A methionine set in a loop between an aspartate and an alanine was the most distinctive residue of the site examined here. The target was a DUF2171 domain-containing protein from a Candidatus Aminicenantes bacterium, and the binder was a 93-residue minibinder.

Target sequence: MNKETLKKGTRIFYGGDMANDEGFGTITSQQTDKFGDFLTIKMDDGREFKSLTPALFSEEYLGHGGTRWVTKEAWEIFRKKTFARFIESAKATK

Starting binder sequence: MRRRLEAALRRILRRLKREYSEVQVNIVEVGEDEIVVEIDVEADDAERVAEEVQEEIRRGFREFAPEVRDGDIDLTAEADGDRVRIYLYVRER

The predicted pose of the binder on its target:
């Protein structure tokens, strides 16, 4: 995931894992220190994540939880694909 | 990955987040043979807090997943000023 995609203001989605509940949020800053590049994210429910590396982001959402954050745009693409597949499946089951 | 290990990690990691406001937990990988977790500590006394967190993790494994061998749990830490990153690596044999 490149820096232009993961800039301040980008909407994101996380599908949840054993430590962190799912939710939507917004990237509020992008910074670099000795550990590398980091993102700060403010979730819509008030949670804040201050140390997310860009490597924890995926370009595509696959419809299940997991250990990767995605953009809201990628989440929306998955939704559109899922709806299209549902429609095609409904036609095929006749 | 076995459901018992994941349930134990859920308990351990969520307890850490409740007990330490200085801690952020990110799950890096959940594979067939391993789970990788990054735990970031940011505090004025980050090294002390990180030592407490590491002990709490070890205690949590003894309590919730005693079947996980000490050799299959790797905790290492990197410090930089008021920040410490703990890497938790759990292997399943």
């Amino acid at each position: 995931m490149n820096k232009e995609t993961l800039k301040k203001g980008t909407r994101i989605f996380y599908g949840g894992d054993m430590a962190n509940d799912e939710g939507f949020g917004t990237i509020t800053s992008q910074q670099t220190d000795k550990f590398g590049d980091f993102l700060t994210i403010k979730m819509d429910d008030g949670r804040e994540f201050k140390s997310l590396t860009p490597a924890l982001f995926s370009e595509e959402y696959l419809g299940h939880g997991g250990t990767r954050w995605v953009t809201k745009e990628a989440w929306e693409i998955f939704r559109k694909k899922t709806f299209a597949r549902f429609i095609e499946s409904a036609k095929a089951t006749k | 990955m076995r459901r018992r290990l994941e349930a134990a990690l859920r308990r351990i990691l969520r307890r850490l987040k409740r007990e330490y406001s200085e801690v952020q937990v990110n799950i890096v990988e959940v594979g067939e043979d391993e789970i990788v977790v990054e735990i970031d500590v940011e505090a004025d006394d980050a090294e002390r807090v990180a030592e407490e967190v590491q002990e709490e993790i070890r205690r949590g494994f003894r309590e919730f997943a005693p079947e996980v061998r000490d050799g299959d749990i790797d905790l290492t830490a990197e410090a930089d000023g008021d920040r410490v990153r703990i890497y938790l690596y759990v292997r399943e044999r």

All structures and effects on binding were computed with a model, and none was measured. Each step made two changes to the parent sequence, meaning the best binder up to that point, so explanations that single out one change are inferences.

## Step 1: Q24K and A79L

Q24K in the binder's first strand and A79L in its third lowered predicted affinity. Neither this variant nor the starting binder could be placed reliably on the target, so no contact explained the loss. The parent sequence was kept.

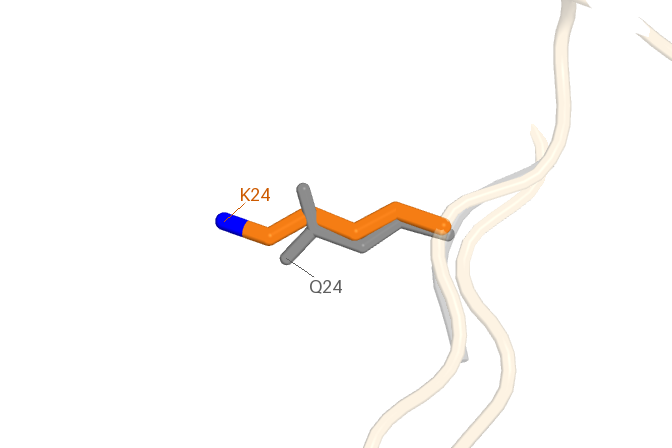
Q24K is shown with the old binder laid onto the new pose, the old side chain gray and the new one orange; target residues, blue in close-ups, were too distant to be drawn. Only one of the repeated predictions is pictured each time, with dashes for its possible hydrogen bonds; a bond that most other predictions lack is treated as absent in the text.

## Step 2: E6L and R14K

With E6L and R14K, both in the first helix, the binder came out behind in the prediction. The changes removed a negative charge and exchanged one basic residue for another, but the binding mode remained uncertain and offered no explanation.

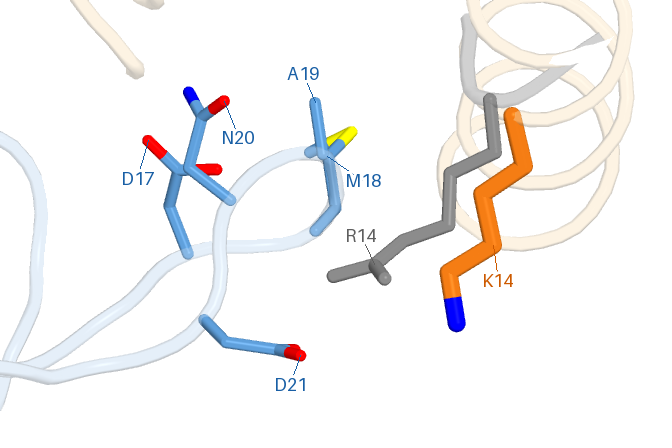
R14K is shown beside the target loop from Asp17 to Asp21.

## Step 3: I27K and D40Y

Computed binding stayed about the same after I27K in the first strand and D40Y in the second. The binder still lacked a well-defined position on the target, and neither change was carried forward.

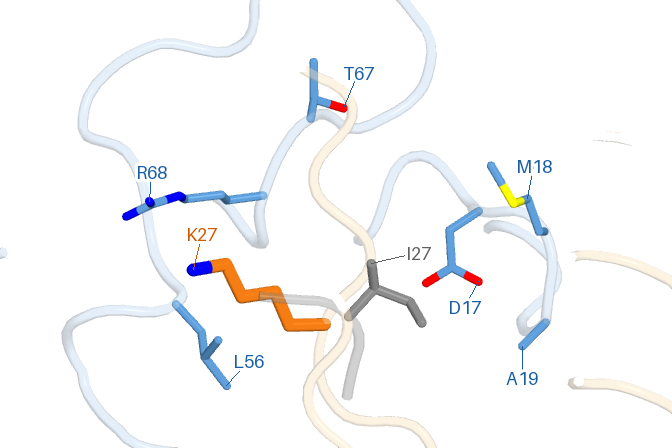
I27K is shown with target residues including Asp17, Met18, Thr67 and Arg68.

## Step 4: Q24I and I27S

Two first-strand changes, Q24I and I27S, gave a predicted loss. They made binder position 24 hydrophobic and position 27 small and polar. Without a dependable pose before or after, the loss could not be traced to contacts.

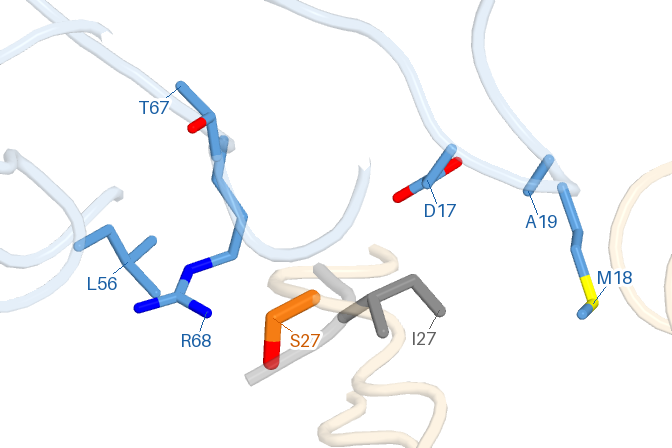
I27S is shown with target residues including Asp17, Ala19, Leu56 and Thr67.

## Step 5: Q24E and I27V

Q24E and I27V, at the same two positions, raised predicted affinity, and this variant became the parent sequence. A defined pose emerged for the first time. Binder Glu24 lay against target Phe49, Lys50 and Ser51 and hydrogen-bonded to the backbone of the latter two, while binder Val27 rested on target Asp17 and Thr67.

A carboxylate is a good acceptor for backbone NH groups, so Glu24 may have anchored the strand in a way that glutamine, lysine and isoleucine had not. Its share could not be separated from that of the smaller Val27.

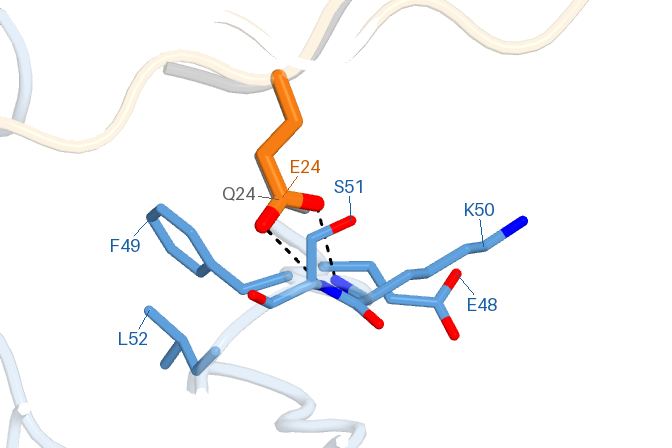
Q24E is shown against the target segment from Glu48 to Leu52.

## Step 6: E24H and R83N

Computed binding fell sharply when E24H was combined with R83N in the fourth strand. The model no longer settled on a pose. In the parent sequence, binder Arg83 had formed a salt bridge with target Asp33 and touched target Phe35 and Phe38. Removing it together with the Glu24 carboxylate probably cost two polar anchors at once.

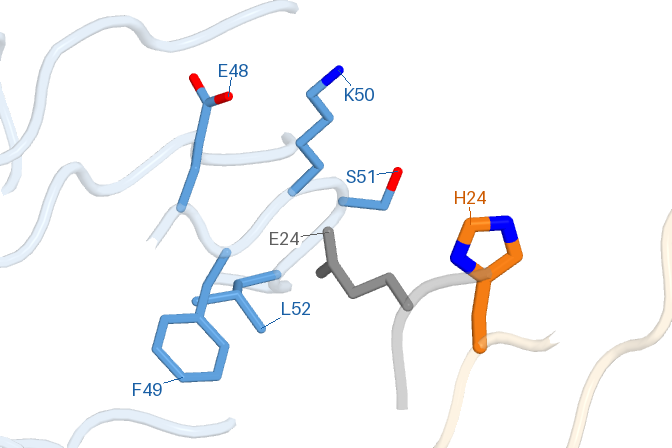
E24H is shown with target residues including Phe49, Lys50 and Ser51.

## Step 7: V28I and E38R

The variant carrying V28I in the first strand and E38R in the second came out ahead in the prediction, and both changes were retained. Binder Glu38 had made no lasting contact, whereas Arg38, a longer side chain and a hydrogen-bond donor, reached the backbone of target Ser51. Binder Ile28 kept valine's contact with target Leu56, though not its backbone bonds to target Thr67 and Arg68.

Elsewhere, binder Glu6 and Arg14 gained contacts along target Met18 to Asn20, while others lapsed, including a salt bridge from binder Glu29 to target Arg68. The new Arg38 bond was a plausible source of the gain, though not the only one.

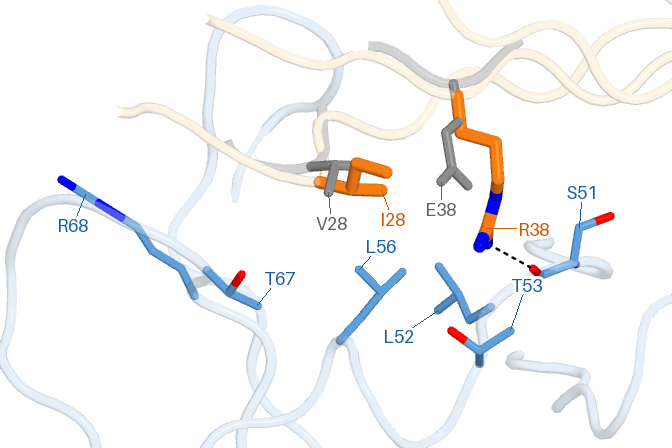
V28I and E38R are shown with target residues including Ser51, Thr53, Leu56 and Thr67.

## Step 8: R38M and R85A

R38M and the fourth-strand change R85A produced a large predicted loss. Binder Met38 only grazed target Ser51 and could not donate arginine's hydrogen bond. Binder Ala85 lost the contact that Arg85 had made with target Phe35, presumably because it was too short. Either loss could have contributed.

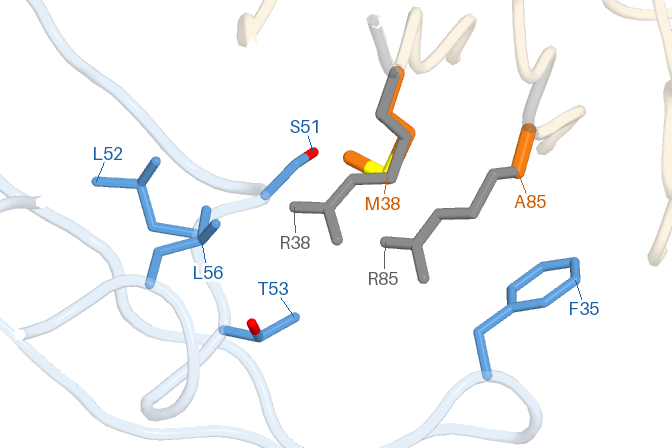
R38M and R85A are shown with target residues including Phe35, Ser51 and Thr53.

## Step 9: V27D and R38L

Predicted affinity was far lower with V27D and R38L, and the binder's placement became uncertain. Binder Val27 had sat against target Asp17 and Met18, so an aspartate there may have met charge repulsion. Leucine at binder position 38, like methionine, had no side-chain donor for the backbone of target Ser51.

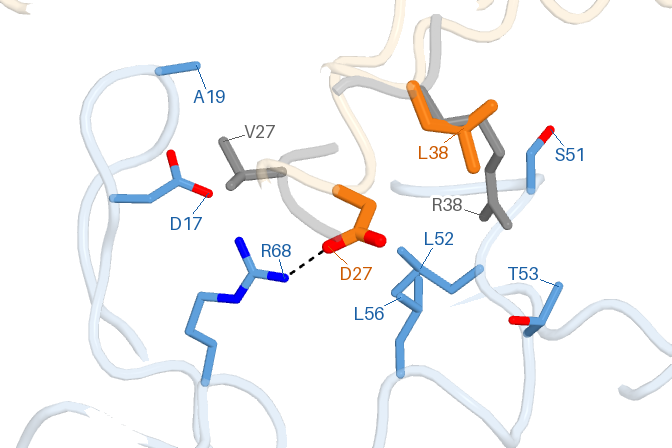
V27D and R38L are shown with target residues including Asp17, Ala19, Ser51 and Thr53.

## Step 10: E24Y and R83I

E24Y with R83I left the binder far behind the parent sequence in the prediction. Binder Tyr24 touched only target Lys50 and made neither of glutamate's bonds to the target backbone. Binder Ile83 lost arginine's salt bridge to target Asp33 and its hydrogen bond to target Ser51. As in step 6, the charged groups at this pair of positions appeared hard to replace.

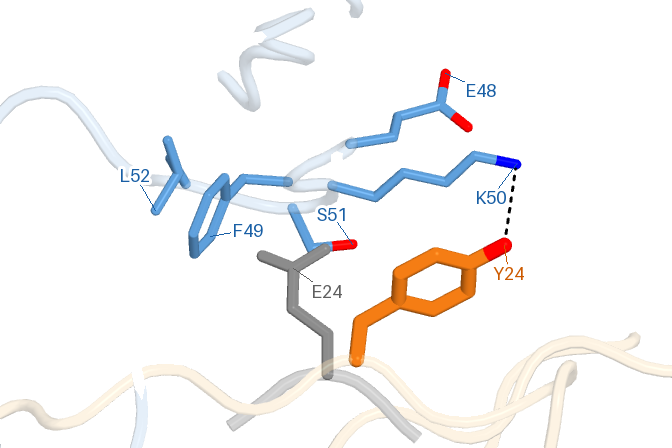
E24Y is shown beside target residues Glu48 to Leu52.

## Step 11: R14N and R85W

R14N and R85W left predicted affinity essentially unchanged and were not adopted. Binder Arg14 had bonded to the backbone of target Asp17, Met18 and Ala19 and paired with target Asp21, whereas Asn14 merely brushed that loop. At binder position 85, tryptophan traded target Phe35 for Phe38. Either the Arg14 network mattered less than it appeared to, or new contacts, including binder Val27 with target Thr67, offset its loss.

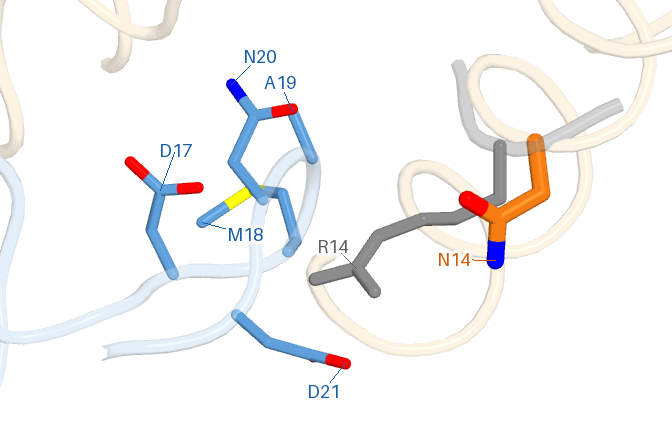
R14N is shown beside the target loop from Asp17 to Asp21.

## Step 12: E24M and I28P

A large predicted loss followed E24M and I28P, and no reliable pose remained. Methionine lacked the carboxylate with which binder Glu24 had engaged target Lys50 and Ser51. Proline replaced the isoleucine lying on target Leu56 and, having no backbone NH, may also have distorted the binder's first strand.

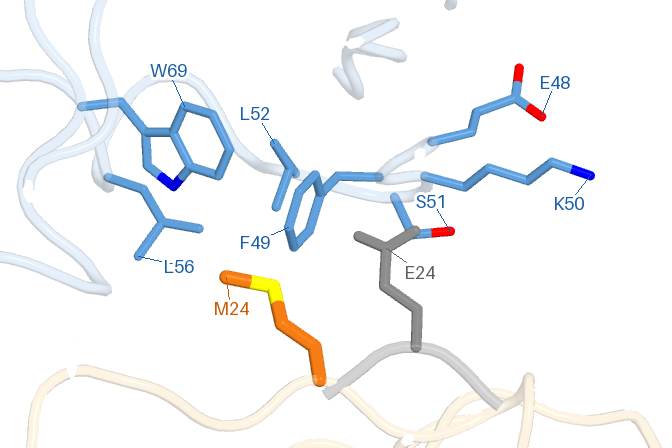
E24M is shown with target residues including Phe49, Lys50, Ser51 and Trp69.

## Step 13: N26L and V49A

Computed binding went up with N26L in the first strand and V49A in the second helix, and both entered the parent sequence. Binder Asn26 had touched only target Leu52, while Leu26 also reached target Phe49. Binder position 49 made no persistent target contact before or after, so matching a nonpolar side chain to this hydrophobic patch was the likelier cause. Binder Arg38 and Arg85 also gained hydrogen bonds to target Thr53 and Ser51, respectively, while binder Arg14 lost some loop contacts.

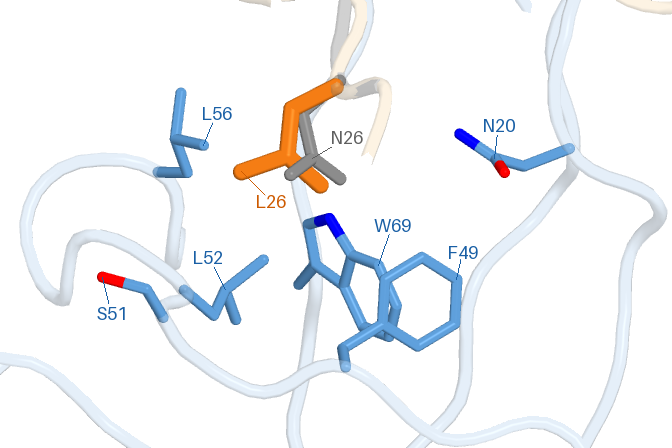
N26L is shown with target residues including Phe49, Leu52, Leu56 and Trp69.

## Step 14: L26K and D80E

L26K and the third-strand change D80E lowered predicted affinity greatly and left the pose undefined. Lysine put a charge where binder Leu26 had met target Phe49 and Leu52, probably a poor fit for that nonpolar surface. D80E was chemically milder, although it could have disturbed the contact of binder Asp80 with target Phe35.

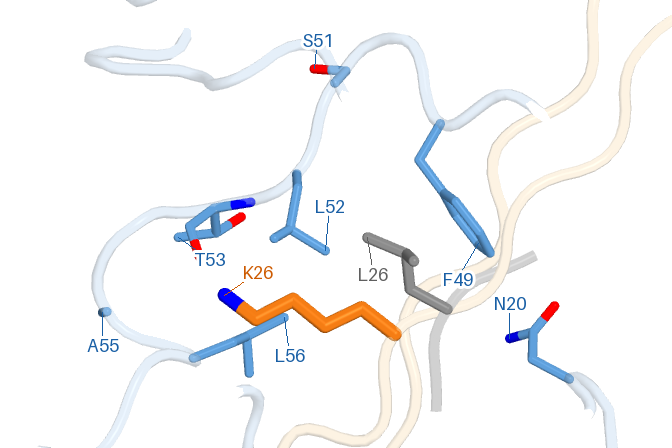
L26K is shown with the variant laid onto the earlier pose, near target residues including Phe49, Leu52 and Leu56.

## Step 15: I28N and R85F

The binder with I28N and R85F came out far behind in the prediction and could not be docked with confidence. In the parent sequence, binder Ile28 lay on target Leu56 and had regained the backbone bonds to target Thr67 and Arg68. A polar asparagine was probably ill suited to that leucine. Binder Phe85, meanwhile, could not reproduce arginine's hydrogen bond to target Ser51.

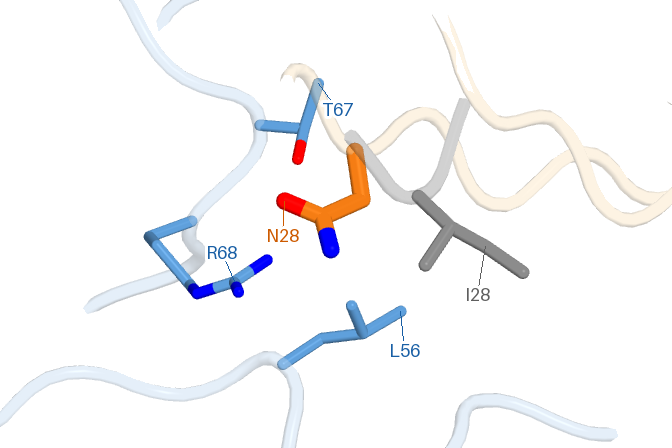
I28N is shown with the variant laid onto the earlier pose, beside target Leu56, Thr67 and Arg68.

## Step 16: L13I and E78N

Computed binding went down after L13I in the first helix and E78N in the third strand. Binder Ile13 preserved leucine's contacts with target Met18 and Ala19, but the shorter Asn78 scarcely reached target Phe35, on which Glu78 had rested. Binder Asp80 also came near the like-charged target Asp33, and binder Arg14 lost loop contacts, including its salt bridge to target Asp21. The loss may therefore have had several sources.

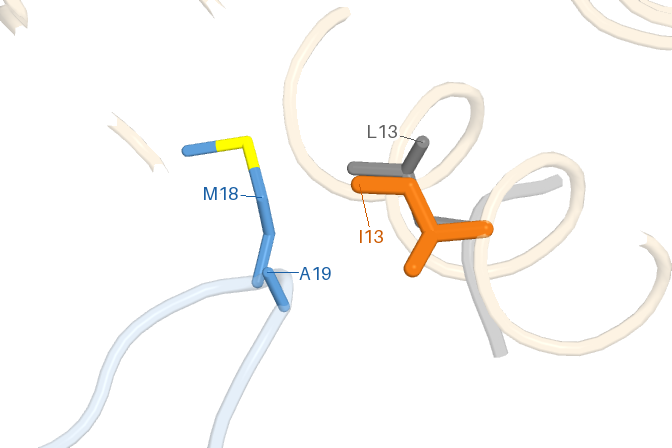
L13I is shown with target Met18 and Ala19.

## Step 17: R10Y and I28F

R10Y in the first helix, paired with I28F, gave a much lower predicted affinity. Binder Tyr10 stayed on target Met18, as arginine had. Binder Phe28 still touched target Leu56, but its backbone bonds to target Thr67 and Arg68 were gone, as were the bonds from binder Arg38 to target Thr53 and binder Arg85 to target Ser51. The bulky ring may have displaced the sheet.

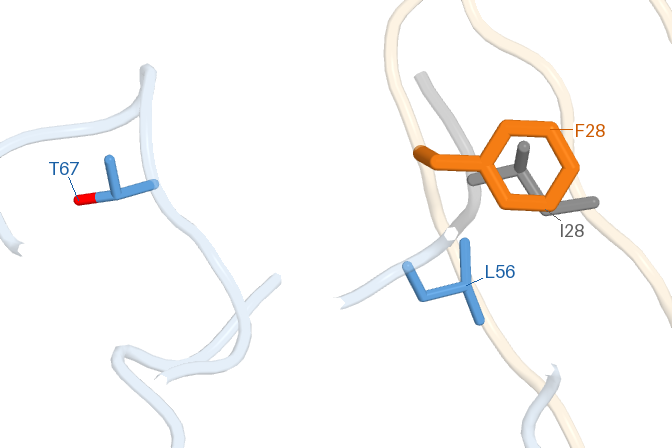
I28F is shown with target Leu56 and Thr67.

## Step 18: R10I and R38Y

Combining R10I with R38Y caused a steep drop in computed binding. Binder Ile10 maintained the contact with target Met18, whereas Tyr38 made no stable contact in place of arginine's bonds to target Ser51 and Thr53. Binder Arg85 again lost its bond to target Ser51. Together with steps 8 and 9, this suggested that Arg38 mattered, although it was never changed alone.

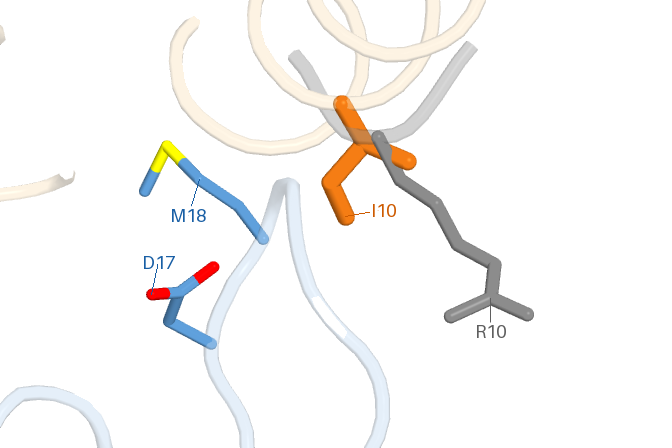
R10I is shown with target Asp17 and Met18.

## Step 19: K17H and V25S

K17H in the first helix and V25S in the first strand brought a large predicted loss, with no dependable pose. Binder Lys17 had hydrogen-bonded to target Asn20 and the backbone of target Ala19, and histidine may have been too short to do so. Binder Val25 had rested on that alanine and made a backbone bond to target Asn20. Serine offered less nonpolar surface and generally favors strands less.

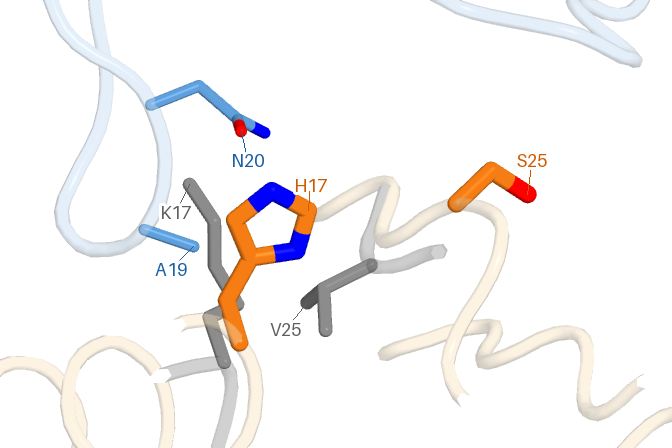
V25S and K17H are shown with the variant laid onto the earlier pose, beside target Ala19 and Asn20.

## The resulting design

The best design was that of step 13, carrying Q24E, N26L, I27V, V28I, E38R and V49A. Its predicted affinity was far higher than that of the starting binder, and its interface was modelled with moderate confidence.

Final binder sequence: MRRRLEAALRRILRRLKREYSEVEVLVIEVGEDEIVVRIDVEADDAERAAEEVQEEIRRGFREFAPEVRDGDIDLTAEADGDRVRIYLYVRER

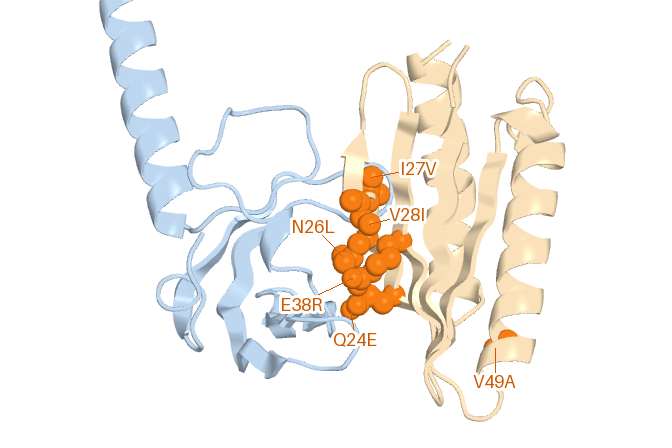
The whole final complex is shown with the target pale blue, the binder pale orange and the side chains that differ from the start as orange spheres.

The predictions favored an interface built around the binder's first strand. They preferred glutamate at position 24 for the backbone of target Lys50 and Ser51, leucine at 26 for target Phe49 and Leu52, and a branched aliphatic residue at 28 for target Leu56. Compact valines at binder positions 25 and 27 met target Ala19 and Asp17, respectively.

Around that strand, the favored design used long hydrogen-bond donors: binder Arg38 for target Ser51 and Thr53, binder Arg83 for target Asp33, and binder Lys17 for target Ala19 and Asn20. Its first helix covered target Met18, and its Glu78, Asp80, Arg83 and Arg85 gathered around target Phe35. Binder positions 14 and 85 tolerated one joint substitution.

With the caveat that every change was tested in a pair, the predictions argued against giving up the binder's carboxylate at 24 or its arginines at 38 and 83. They also disfavored lysine at 26, aspartate at 27, and proline, asparagine or phenylalanine at 28.